# Shaping a minibinder to the lipid-binding protein AIR1

A lone glutamate carries the only charge at this largely hydrophobic site on AIR1, a lipid-binding protein from Vigna. Facing it is a three-helix minibinder of 74 residues. Structures and outcomes alike come from computer prediction, not measurement.

Target: MGSSQYLGLLLLSLSLVSVSVVRSQTCPNLSACVSVLNVVNVTVGVLPDPSCCSVFPGLSSSQAEICLRNAITTESAVAPLLGIVNLNATISTMIRSCNVTVGA

Starting binder: NLILHIMKEVEKLIKIARKLVKELGHKKIEKVFLMLLRDYRRAKKEGDEKALRDARISFKFLMVAINQEIANNN

The predicted pose of the binder on its target:
Amino acid sequence: MGSSQYLGLLLLSLSLVSVSVVRSQTCPNLSACVSVLNVVNVTVGVLPDPSCCSVFPGLSSSQAEICLRNAITTESAVAPLLGIVNLNATISTMIRSCNVTVGA
Amino acid sequence: NLILHIMKEVEKLIKIARKLVKELGHKKIEKVFLMLLRDYRRAKKEGDEKALRDARISFKFLMVAINQEIANNN
Repeated sequence: MGSSQYLGLLLLSLSLVSVSVVRSQTCPNLSACVSVLNVVNVTVGVLPDPSCCSVFPGLSSSQAEICLRNAITTESAVAPLLGIVNLNATISTMIRSCNVTVGA
Repeated sequence: NLILHIMKEVEKLIKIARKLVKELGHKKIEKVFLMLLRDYRRAKKEGDEKALRDARISFKFLMVAINQEIANNN
């Protein structure tokens, strides 16, 4: 019974942290990366150009995922494709292709 | 000339996509392909450089969707 005050405070702090993390994440400009994708490999041949991959170092894989999702979903050129593309698979492939290091 | 290079790249993607869309027979992918093709042709006629750069992005993501559908069918 006496722990309900702590649960309320814990839930509030978790909510505040979640909102802060999403809002405070700083993303490099990835819109140029979306435009220079290499399609030579027809299998998910959505490989970022090596020069584009230089903006991923210093991001955890979760930060890179959030930043790529935001860059892709806000790109007006991609809007008509969102109903036919598996976006999660696309993002995972892009991150893997750049050898993004999983951050601590 | 950057725009001319973009148009050459997009037209290469269109050629590849047209063949694959026909082979897949996927109605939703075909509908998106035809819409993107119409938009590209309009951008080319009007000299709309932003729309030409957008077309390159759009067709690259169309290729992603096509490739994912091929993988699902195998």

Each design is made from, and compared with, the best so far, called the template. Substituted residues are always the binder's, and the residues they touch are the target's.

## The hydrophobic center and its flanks

Problem: Do I16L and F61W improve, impair or maintain binding? I16, in helix 1, has no steady contact. F61, in helix 3, rests against V34, L37, I72, V78 and L81.

Solution: They are predicted to improve it, and both enter the template. W61 keeps those partners, adds V85, T90 and M94, and hydrogen-bonds to the backbone of V34. L16 only grazes V39, and binder V64 loses touch with T90. Tryptophan's larger ring and NH donor probably suit this pocket, though its effect is not isolated.

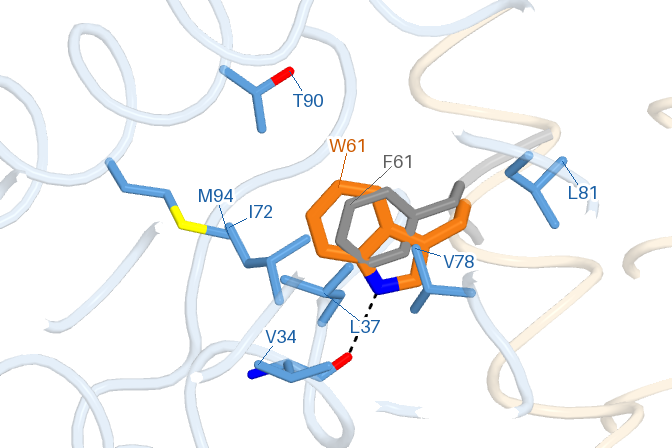
F61W, with the old side chain gray, the new one orange, and target V34, L37, I72, V78, L81, T90 and M94 blue. Each close-up shows one of several predicted models, with close polar atoms joined by dashes; a bond that most other predictions lack is treated as absent in the text.

Problem: How would you rate A65D with N67I, both in helix 3? A65 lies against I84, while N67 brushes V42, G45 and V46.

Solution: Very harmful, by prediction. No reliable complex emerges, so there are no new contacts to read. A carboxylate pressed against hydrophobic I84 is a plausible cause.

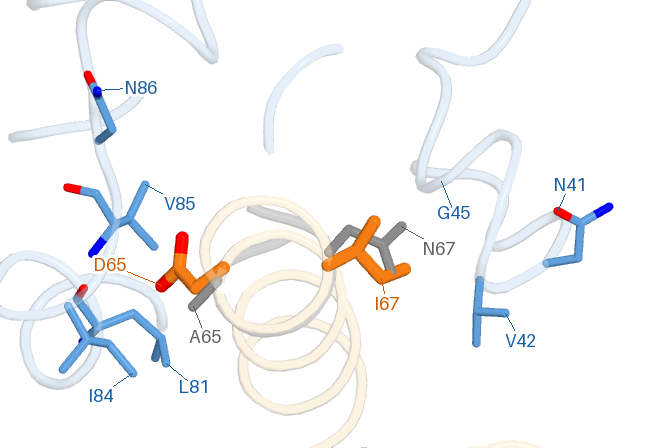
A65D and N67I on the template's pose, near target V42, G45 and I84.

Problem: If we swap in D54L, I57H and Q68M along helix 3, does the binder hold on differently? D54 touches A77 near the like-charged E75. I57 contacts S35, E75 and A77, and Q68 hydrogen-bonds to T90 and the N86 backbone.

Solution: Yes, its predicted hold is far weaker, with no dependable placement. Methionine cannot reproduce glutamine's hydrogen bonds, which may outweigh any relief of charge repulsion.

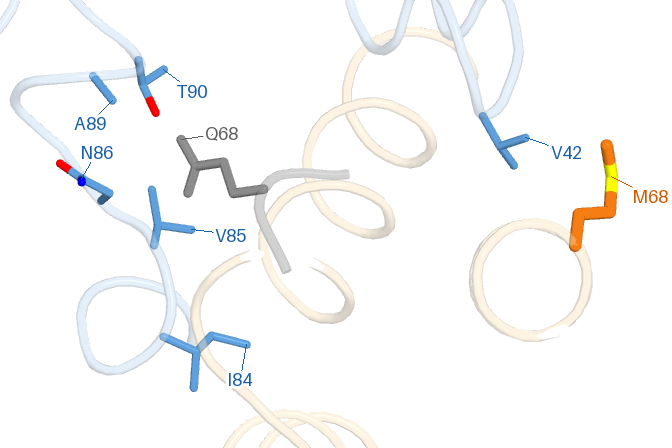
Q68M on the template's pose, near target N86 and T90.

Problem: What do H26N, W61F and N67I do to binding? H26 is a loop residue with no steady contact, W61 fills the pocket, and N67 skims V42, G45 and V46.

Solution: They likely impair it in the model, so the template stays. F61 reaches only V34, I72, V78 and L81 and loses the hydrogen bond, a probable cost that a new bond from binder K60 to the S35 backbone does not offset. N26 stays clear, and I67 meets T43. Since a complex survives N67I here, suspicion for the earlier collapse shifts toward A65D.

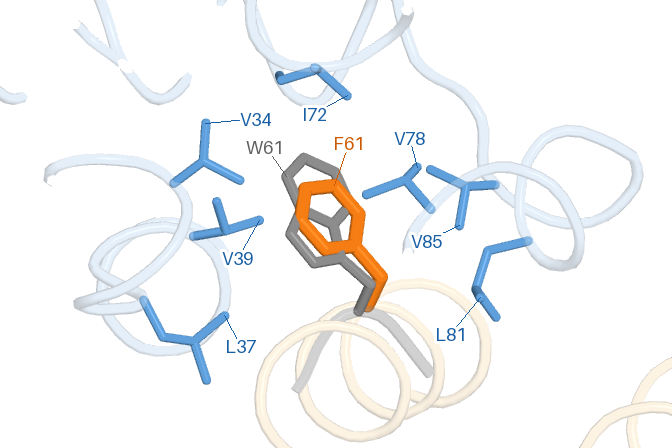
W61F among target V34, I72, V78 and L81.

## The backbone contacts at L37 and A77

Problem: How do K28R, K60S and L62Y rate? K28, in helix 2, touches I84. In helix 3, K60 lies along L37 and hydrogen-bonds to its backbone, while L62 meets L81.

Solution: Severely harmful in the prediction, which finds no convincing arrangement. Serine is probably too short to replace lysine, and tyrosine may crowd L81.

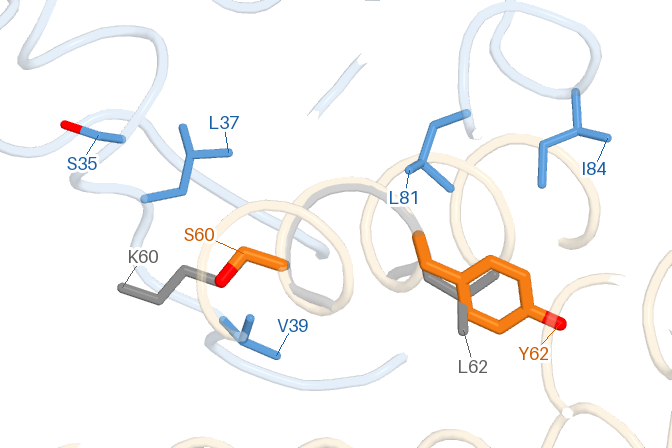
K60S and L62Y on the template's pose, near target L37 and L81.

Problem: Does the grip change with K28D, D54W and I57H? K28 contacts I84, D54 and I57 flank E75 and A77, and I57 also meets S35.

Solution: Yes, the modelled grip largely gives way, leaving the binder's position uncertain. Removing the charge at 54 has twice failed to help, but both designs include I57H, whose polar ring may fit poorly.

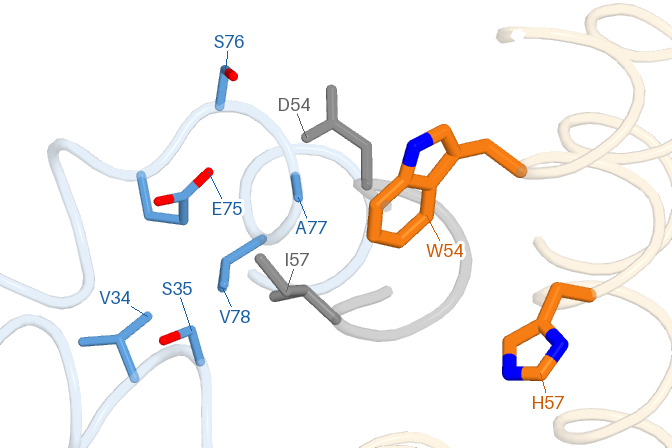
D54W and I57H on the template's pose, near target S35, E75 and A77.

Problem: Would S58W with K60A raise, lower or preserve affinity? These helix 3 residues hydrogen-bond to the backbone, S58 at A77 and K60 at L37.

Solution: Predicted affinity drops steeply, and no trustworthy pose appears. Alanine cannot make the bond to L37, and tryptophan may be too bulky beside A77.

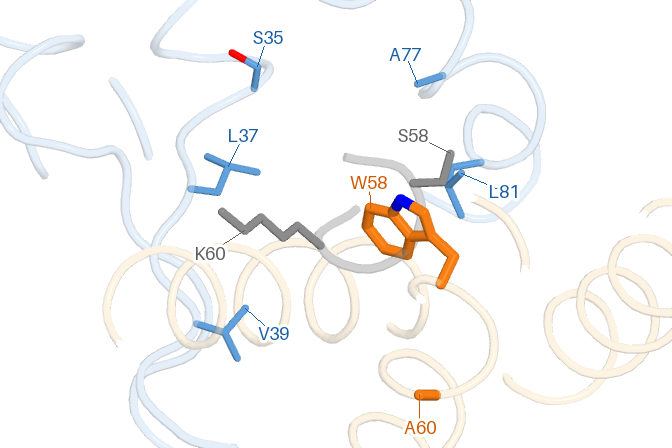
S58W and K60A on the template's pose, near target L37, A77 and L81.

## The surface around V46 and N86

Problem: What is your verdict on V64S with Q68E? V64, in helix 3, touches V46, and Q68 bonds to N86 and T90.

Solution: Strongly harmful, as computed, with no settled complex. Serine gives up hydrophobic surface, while glutamate keeps glutamine's shape but trades its hydrogen-bond donor for a charge. Either could matter.

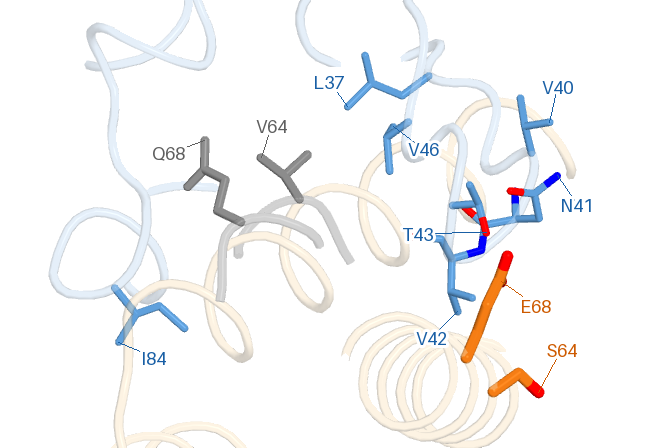
V64S and Q68E on the template's pose, near target V42, V46 and I84.

Problem: With V64A, A65W and Q68S, does the binder hold on differently? The original residues meet V46, I84 and the N86/T90 pair, respectively.

Solution: Yes, it is expected to hold far less well, and its placement is unreliable. Two side chains shrink away from their partners, while tryptophan probably needs more room than I84 allows.

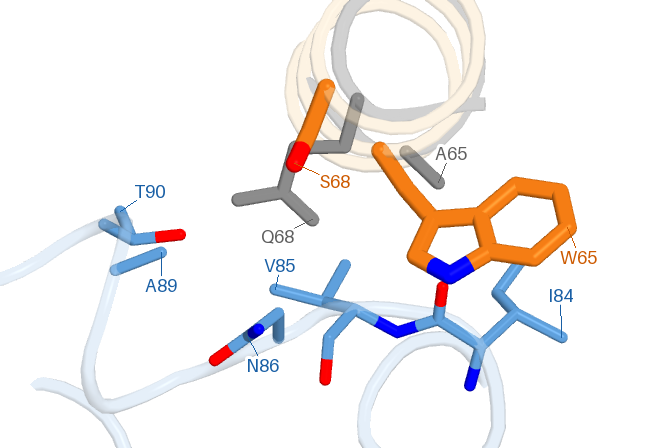
A65W and Q68S on the template's pose, near target I84, N86 and T90.

Problem: Do L13F, V64A and Q68F help, hurt or make no difference? L13, in helix 1, rests on V39, V64 touches V46, and Q68 bonds to N86 and T90.

Solution: They are predicted to hurt badly, yielding no credible complex. The added rings apparently cannot compensate for a smaller residue at 64 and the loss of glutamine's amide.

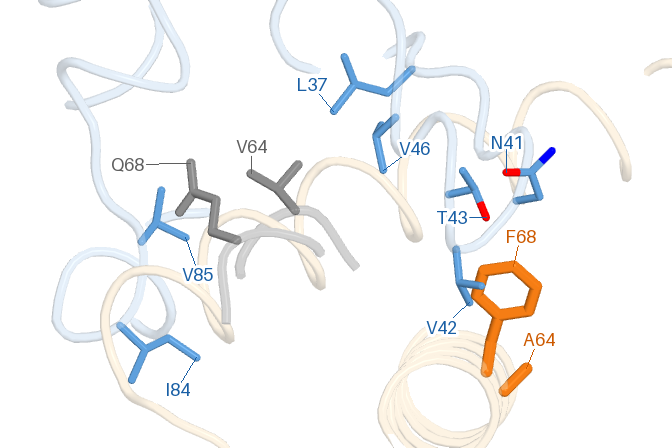
V64A and Q68F on the template's pose, near target V46, I84 and V85.

## The V39 edge and the middle of helix 3

Problem: How would you judge L16Q, S58T and W61F? L16 grazes V39, S58 bonds to the A77 backbone, and W61 occupies the pocket.

Solution: Harmful, the prediction suggests, so the template stands. T58 keeps its bond and Q16 has no steady partner. Binder L13 loses V39, while binder K60 gains it and binder L36 meets P80. F61 gives up V85, T90, M94 and the bond to V34. Both reversions to phenylalanine fare worse, supporting tryptophan, though neither is made alone.

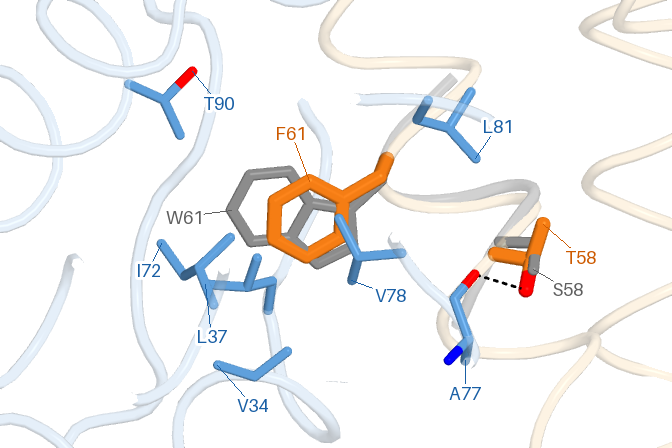
S58T and W61F among target V34, A77, L81 and T90.

Problem: If we introduce L13F and K60N, does the hold change? L13 touches V39, and K60 lies along and bonds to L37.

Solution: Yes, the computed hold weakens drastically, with no clear docking position. Asparagine can donate a hydrogen bond but may lack lysine's reach. L13F, now in two such designs, is also suspect.

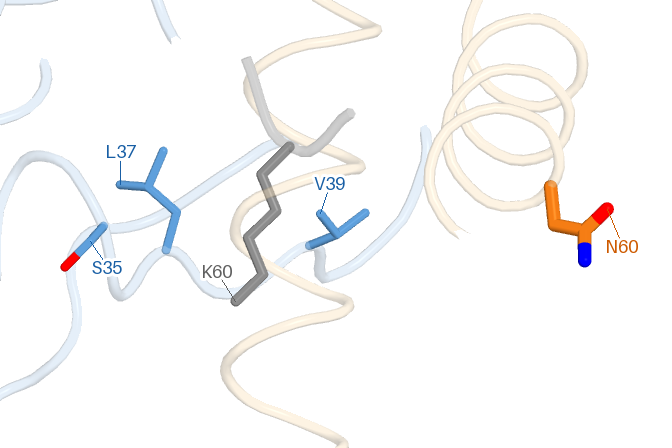
K60N on the template's pose, near target S35, L37 and V39.

Problem: What happens to binding with I57M, L62A and Q68F? I57 meets S35, E75 and A77, L62 touches L81, and Q68 bonds to N86 and T90.

Solution: It is predicted to suffer greatly, and no dependable pose remains. Alanine likely leaves a gap at L81, and phenylalanine again removes the hydrogen-bonding group at 68.

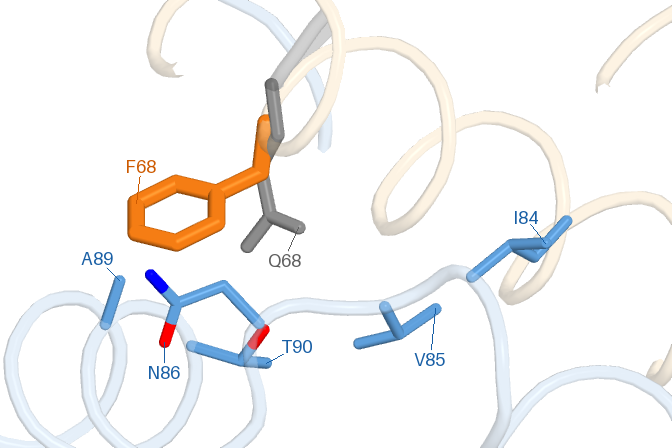
Q68F on the template's pose, near target N86 and T90.

Problem: How do L13E, K60M and V64A rate? The original residues contact V39, L37 and V46, respectively.

Solution: Highly damaging in the model, which cannot place the binder with confidence. Methionine approaches lysine's length but lacks its amine, hinting that reach alone is insufficient. A charge beside V39 or lost contact with V46 could equally be responsible.

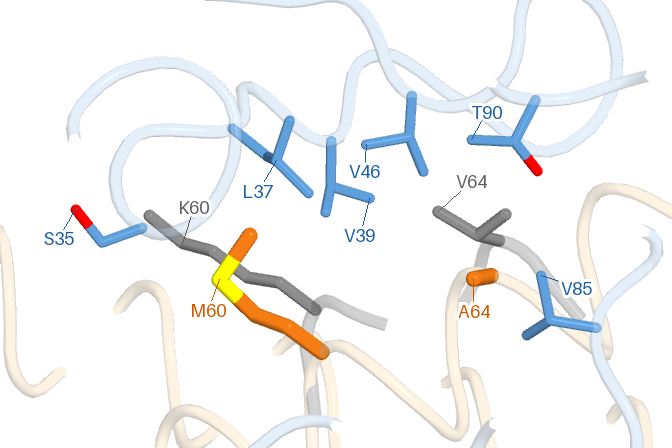
K60M and V64A on the template's pose, near target L37, V39 and V46.

## The helix 3 face toward L81 and V46

Problem: Do L2P, S58K and V64I change how the binder holds on? L2, at the start of helix 1, has no steady contact. S58 bonds to the A77 backbone, and V64 touches V46.

Solution: Yes, it is predicted to hold on better, and all three enter the template. P2 stays clear of the target. K58 trades the hydrogen bond for contact with A77 and L81, and I64 reaches T90 as well as V46. Extra hydrocarbon from the lysine stem and the isoleucine may explain the gain, though we cannot divide the credit.

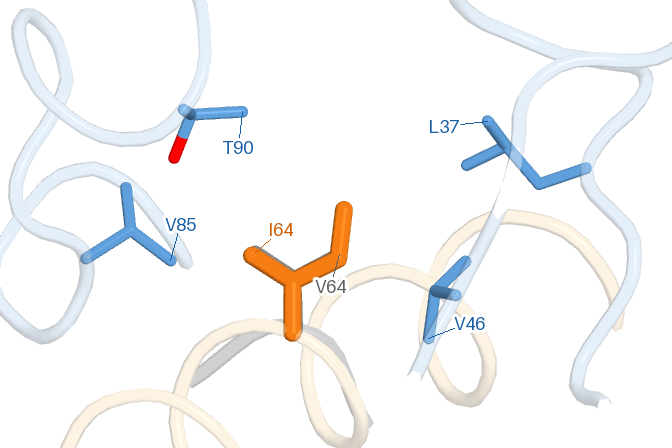
V64I among target L37, V46, V85 and T90.

Problem: Do L20F, M63F and A65V strengthen, weaken or maintain binding? In the new template, L20 in helix 1 touches V42, while M63 and A65 in helix 3 meet V39 and I84.

Solution: They are expected to weaken it sharply, and no reliable complex forms. All three add bulk at existing contacts, so crowding is a reasonable guess.

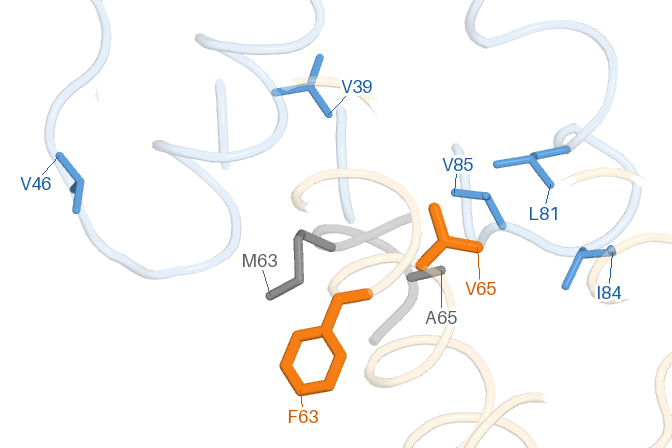
M63F and A65V on the template's pose, near target V39, V46 and I84.

## What the AIR1 surface wants

The best design carries L2P, I16L, S58K, F61W and V64I. It has a confidently modelled interface and is predicted to bind far better than the start.

Final binder: NPILHIMKEVEKLIKLARKLVKELGHKKIEKVFLMLLRDYRRAKKEGDEKALRDARIKFKWLMIAINQEIANNN

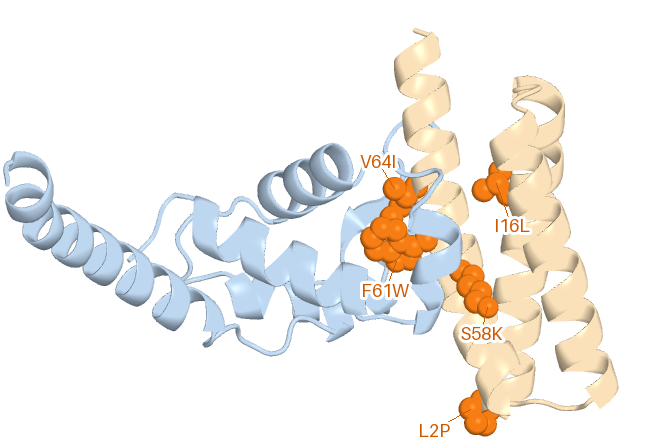
The final complex, with the target pale blue, the binder pale orange, and side chains that differ from the start as orange spheres.

Helix 3 carries most of the interface. The predictions favor tryptophan at binder position 61, filling the hydrophobic pocket and bonding to the backbone of target V34. Beside it, they favor isoleucine at 64 against target V46 and T90, and a slender lysine at 58 along target A77 and L81. Binder K60 and Q68 supply hydrogen bonds to target L37, N86 and T90, and every design replacing either fares far worse. The same is true of I57 and of the small A65.

At the edges, binder L13, L20 and M63 cover target V39 and V42, while binder K28, I29 and V32 surround target I84. Binder D54 remains near target E75, and whether relieving that repulsion alone would help is unresolved.

The predictions argue against shrinking position 64, putting bulk or charge at 65, removing the hydrogen-bond donors at 60 and 68, and adding aromatic rings around the rim. Because every design combines substitutions, each of these preferences remains an inference.